Biochemist: What surface does this minibinder cover on the intracellular proteinase inhibitor from Ferrimonas?

Target: MKHLWILTLAMALSGCGSEVATEAASVTPPKAPLQAAETPTLVQETAMSVLTMALEVPNTQWSRDQALPVTLTISNDTEGDTEVTILSGMTADLVMTGAEGVVWQFSHEMMFTQALREWYIGAGTVKTLSFTISSERLSALAPGKYTLQAVLNTREHPETAPLVIQLK

Starting binder: GEEYERFEPDEDIEEFIERLESFELLEELDDSALAYRVRFRGGDEGYAIFDREQNGLRFFRDRDEFEEVLEIYRRR

Folding the sequences together gives this model.
Amino acid sequence: MKHLWILTLAMALSGCGSEVATEAASVTPPKAPLQAAETPTLVQETAMSVLTMALEVPNTQWSRDQALPVTLTISNDTEGDTEVTILSGMTADLVMTGAEGVVWQFSHEMMFTQALREWYIGAGTVKTLSFTISSERLSALAPGKYTLQAVLNTREHPETAPLVIQLK
Amino acid sequence: GEEYERFEPDEDIEEFIERLESFELLEELDDSALAYRVRFRGGDEGYAIFDREQNGLRFFRDRDEFEEVLEIYRRR
Repeated sequence: MKHLWILTLAMALSGCGSEVATEAASVTPPKAPLQAAETPTLVQETAMSVLTMALEVPNTQWSRDQALPVTLTISNDTEGDTEVTILSGMTADLVMTGAEGVVWQFSHEMMFTQALREWYIGAGTVKTLSFTISSERLSALAPGKYTLQAVLNTREHPETAPLVIQLK
Repeated sequence: GEEYERFEPDEDIEEFIERLESFELLEELDDSALAYRVRFRGGDEGYAIFDREQNGLRFFRDRDEFEEVLEIYRRR
């Protein structure tokens, strides 16, 4: 019986996340047929910050007795496709900070696989990630101002601008 | 800020599963999540949600917390 439910979980873990890096952007010509006049912007090193990230909550005034949904949007607003390497099963982390420091962190509630993943983000597309902070976690906090910030789990660890909320 | 605490890879889903005596699927949400009842070898019980979007497993000891979070997944 253990093998059956392990297989079920394994199939779930092999889920989506991978718009596999398309061959269209990673052509391997046998030779460089052109002089390298234009570096393709496939990796877009000058555009490592081409991804625009933002956090959203339903209301920045929030009651601690209700679970808080948080949405991270990641946009490729450029003309070129991009691919980033996610350093583990965790795509992004979310950190809540209060007056005395970090009071909650998404990654501390989750278990992930350890495999690297490639994440393909087409030109002009948007990806979303959702987080939930339970009311049990929120009710343990004092009322007051808190800051949310997400971090993408890539080599550069880009961060969102902080989002201030008021917990009541 | 560079001073956030990185995910610690010393416990993964396979290590968690090895601690379980049973692992029962309760509900399957096609695009968002799988929900489970879990029982540990020491007799403790709980619940888990696999988040398809985040590729992570979240454990809950408290049923009310589990149901609250699961309801968020149902509404996605």

Structural biologist: It covers a methionine-rich loop around target M111, a strand from L129 to T132, and the short helix beyond. Every structure and binding effect here comes from computation rather than experiment.

Biochemist: What does F23R+F50Y+Q54N do to the binder?

Structural biologist: Predicted binding is stronger, so this mutant becomes the baseline. The shorter loop amide, N54, still meets target F106 and hydrogen-bonds to the S130 backbone. On the binder's strands, R23 only grazes the target and Y50 makes no lasting contact. The binder shifts, bringing its D51 against target M110, but no single edit can take the credit.

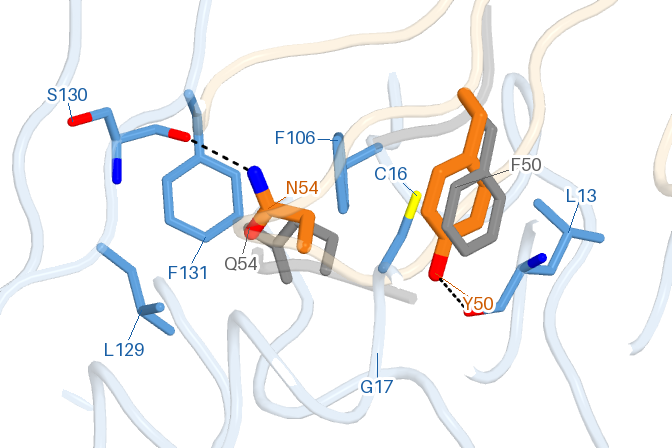
Q54N and F50Y, old side chains gray and new ones orange, with target residues including F106 and S130 in blue. In every panel, a dashed line is a polar contact in that particular model; the description keeps to bonds found in a majority of the models.

Biochemist: How about I13V+N55E+L57V?

Structural biologist: It is inferior to the baseline by the score. Binder V13 trades packing on target M111 for T113, and E55 hydrogen-bonds to T113 instead of G89. Strand residue V57 keeps leucine's backbone bond to target M111 but loses its packing, so poorer cover of that methionine may be the cost.

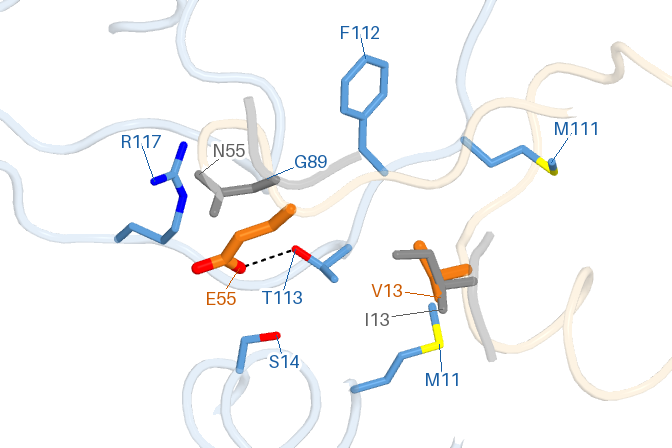
N55E and I13V with target G89, M111, F112 and T113.

Biochemist: And E2N+I13V+N55E?

Structural biologist: That is expected to reduce affinity greatly. Binder position 2 stays off the target, V13 adds a backbone bond to target F112, and E55 gains a salt bridge to target R117. Binder R76 loses its hydrogen bond to target T132, but the contacts don't explain so large a drop.

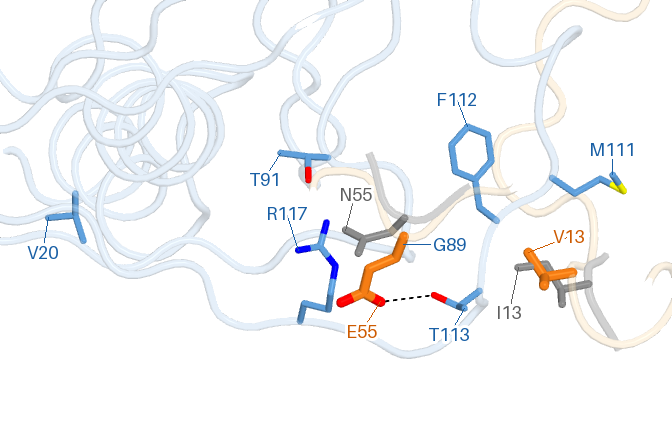
N55E and I13V with target F112, T113 and R117.

Biochemist: What happens with Y4F+E5S+G56K?

Structural biologist: Predicted binding is far weaker, and the binder cannot be placed reliably. Its G56 lies on a strand beside target M110 to F112, where a lysine may not fit, though the two loop edits could also contribute.

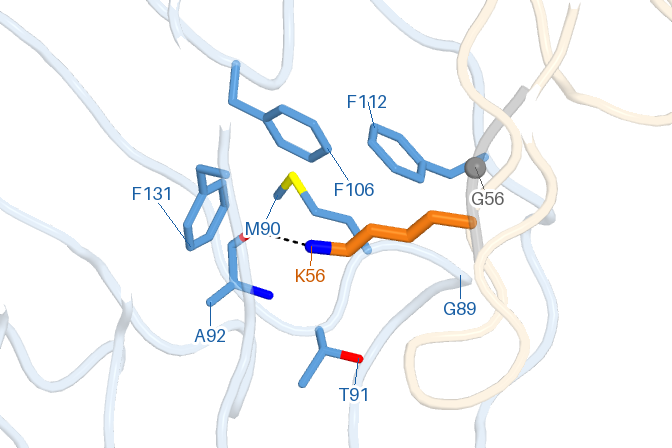
G56K with target M90, F106 and F112.

Biochemist: What about S32Y+N55E?

Structural biologist: This mutant is inferior by the score. Binder position 32 stays out of contact, while E55 exchanges asparagine's hydrogen bond to target G89 for a salt bridge with R117. That charge pair may not repay the packing lost on target M110 and S130.

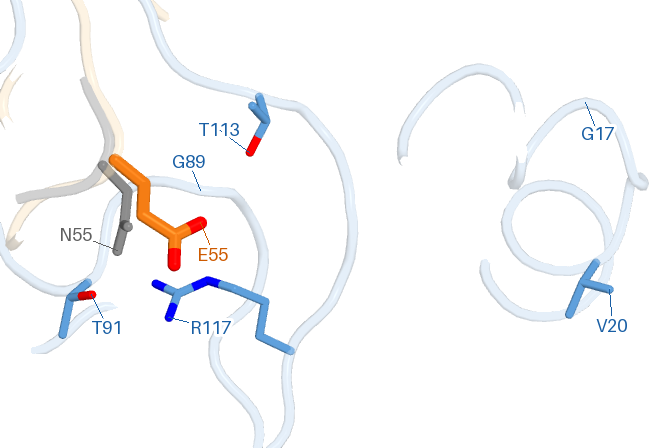
N55E with target G89 and R117.

Biochemist: And I13V+I72F?

Structural biologist: Predicted binding is essentially unchanged, so the baseline stays. On the binder's helices, V13 adds a backbone bond to target F112, and the larger F72 reaches beyond target T132 to A67 and P69. Losses elsewhere may offset these gains.

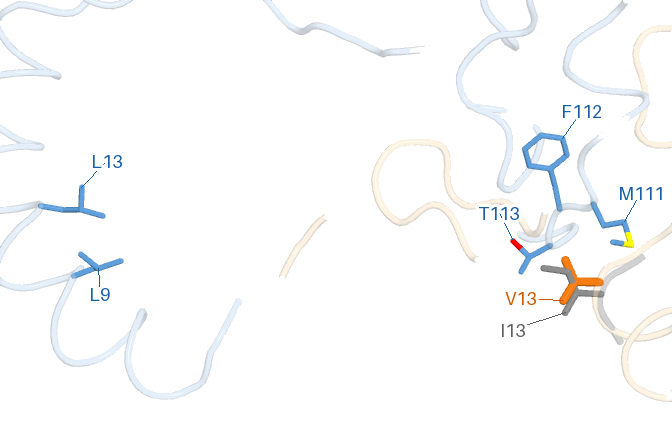
I13V with target M111 and F112.

Biochemist: How does E2A+S22D+D51N fare?

Structural biologist: It is far inferior by the score, with no dependable placement. Of these binder residues, only D51 touches the target in the baseline, at M110. Removing its charge may matter, but that edit isn't isolated.

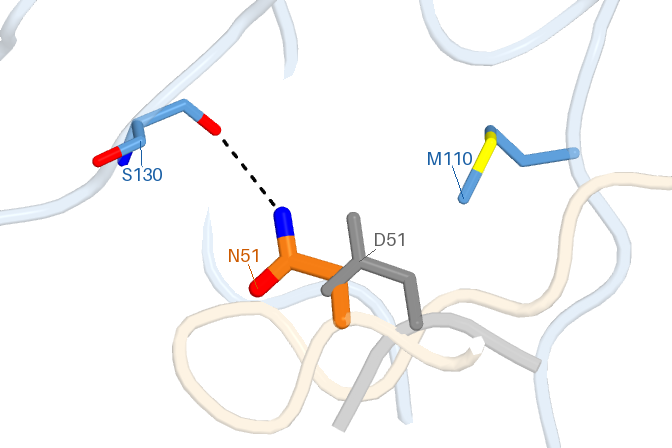
D51N with target M110 and S130.

Biochemist: What comes of N55E+F59P?

Structural biologist: The pair is expected to enhance affinity and joins the baseline. Both sit on the binder strand that pairs with the target loop. P59 rests against target M111, which phenylalanine only brushes, while E55 gives up the bond to target G89. Binder D12 and I13 gain hydrogen bonds to target Q114 and F112, respectively. Proline's compact ring may let the loop settle closer, although it never appears alone.

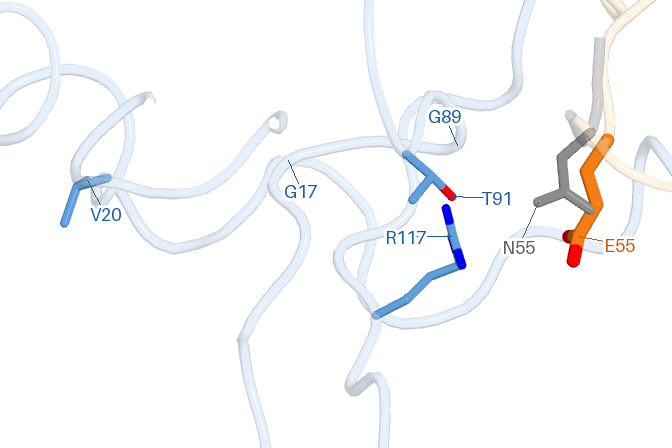
N55E with target G89, T91 and R117.

Biochemist: From there, what does E11W+I13V+E28Q do?

Structural biologist: Predicted binding is weaker. Binder E11 lies against target M111, whereas the bulky tryptophan hardly touches it. V13 loses the backbone bond to target F112, and binder position 28 remains uninvolved. This suggests a looser hold on the loop.

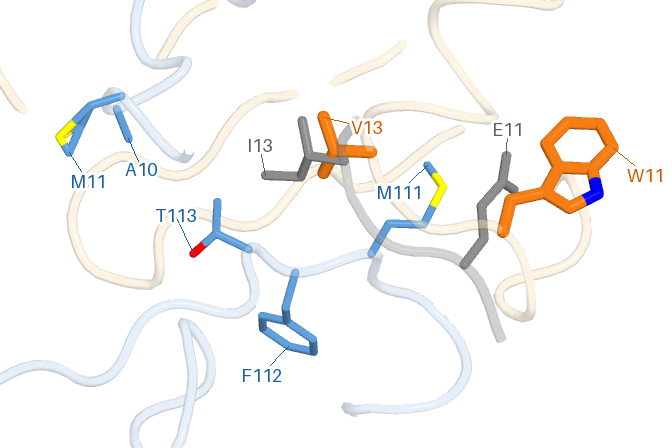
I13V and E11W with target M111 and F112.

Biochemist: And E11W+I13V+E14A?

Structural biologist: Those edits are expected to reduce affinity sharply. Binder W11 leaves the target, V13 slides from target M111 and F112 to E109 and M110, and A14 merely skims M111. Binder F16 also loses that methionine, so the hydrophobic cluster appears to be rearranged.

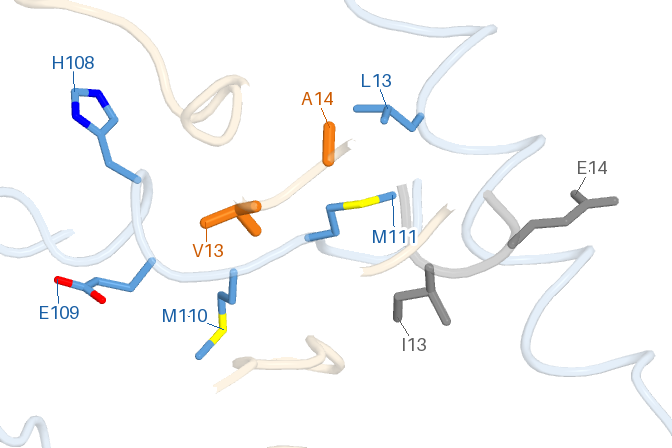
I13V and E14A with target E109, M110 and M111, the old binder laid onto the new pose.

Biochemist: What about E14A+L57V?

Structural biologist: By the score, it is much inferior. Binder position 14 makes no steady contact either way, and V57 retains both contacts with target M111. However, binder E11, D12 and I13 each lose an interaction with the target loop, perhaps because the shorter, branched valine seats it differently.

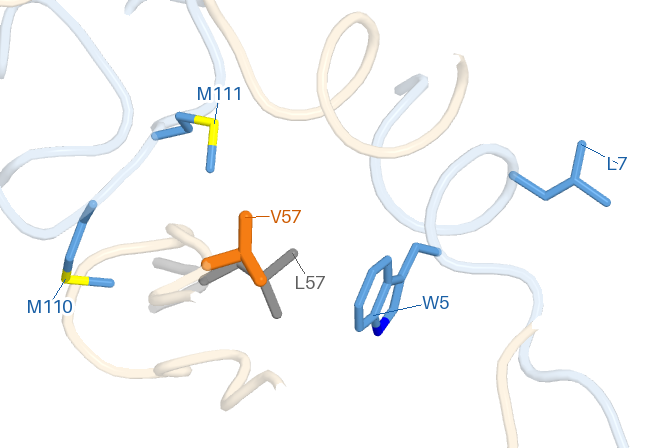
L57V with target M110 and M111.

Biochemist: How does E11W+D12T+I13V compare?

Structural biologist: Predicted binding is weaker than the baseline's. Binder W11 does preserve packing against target M111 here, but T12 loses aspartate's hydrogen bond to target Q114, and V13 the backbone bond to F112. Those polar links probably help align the loop.

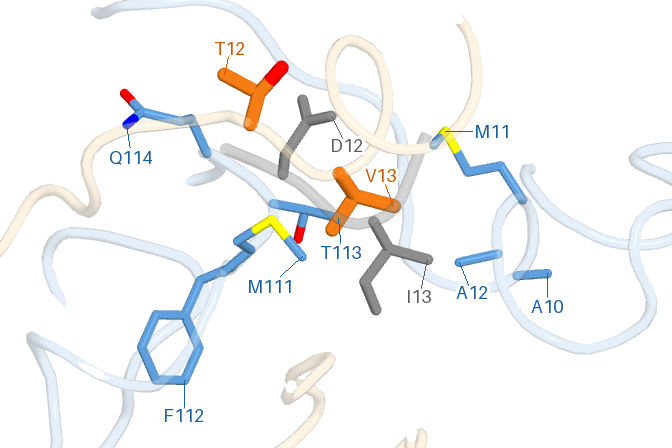
I13V and D12T with target M111, F112 and Q114.

Biochemist: And E5D+L57V?

Structural biologist: It is expected to reduce affinity substantially. Neither acid at binder position 5 engages the target. V57 holds the backbone bond to target M111 without leucine's packing, again suggesting that side-chain reach matters.

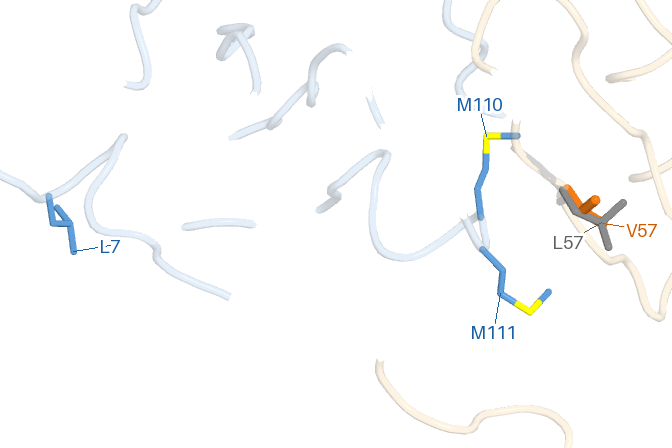
L57V with target L7, M110 and M111.

Biochemist: What does E11L+L34Y+Y36L give?

Structural biologist: Much weaker predicted binding. Binder L11 still meets target M111, and strand positions 34 and 36 stay off the target. Yet hydrogen bonds to target F112 and S130 disappear, possibly because the strand edits disturb the binder's own packing.

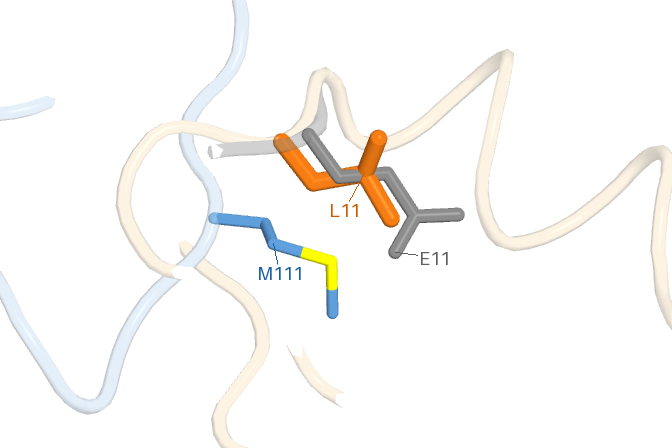
E11L with target M111, the old binder laid onto the new pose.

Biochemist: And I13V+L57V?

Structural biologist: This mutant is far inferior by the score. Binder V57 keeps its contacts, but V13 loses target M111 and the backbone bond to F112, and bonds to target Q114 and S130 go too. Shortening both side chains plausibly leaves the methionine poorly enclosed.

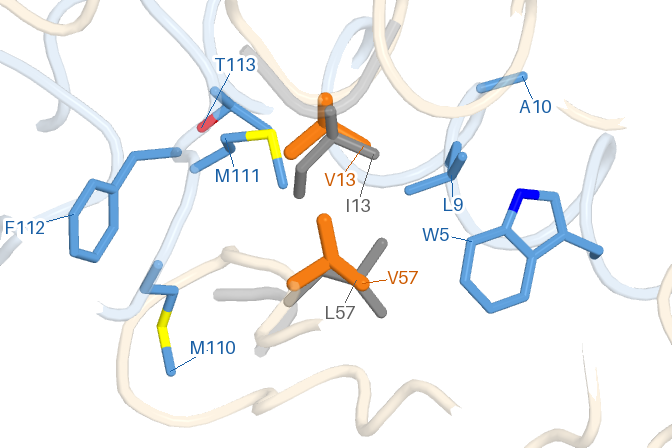
I13V and L57V with target M110, M111, F112 and T113.

Biochemist: Which design comes out best overall?

Structural biologist: The one carrying F23R+F50Y+Q54N+N55E+F59P, with a confidently modelled interface and far stronger predicted binding than the start.

Its sequence: GEEYERFEPDEDIEEFIERLESRELLEELDDSALAYRVRFRGGDEGYAIYDRENEGLRPFRDRDEFEEVLEIYRRR

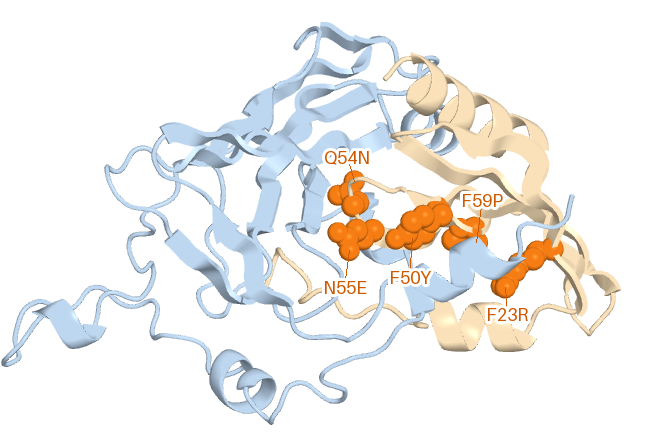
The final complex, target pale blue and binder pale orange, with side chains that differ from the start as orange spheres.

Biochemist: So what does this target want from a binder?

Structural biologist: The predictions favor surrounding target M111 with the binder's nonpolar I13, F16, L57 and P59, flanked by E11, with backbone hydrogen bonds from I13 and L57 securing the loop. They also favor short polar side chains at binder positions 12 and 54, bonding to target Q114 and S130. Binder R58 and E65 supply salt bridges to target E109 and R137, though no mutant tests them.

They disfavor combinations containing valine at binder position 57, tryptophan at 11, lysine at 56 or asparagine at 51, and the one altering 34 and 36, although none of these edits is isolated. An added salt bridge to target R117 brings no predicted benefit in either mutant that forms it.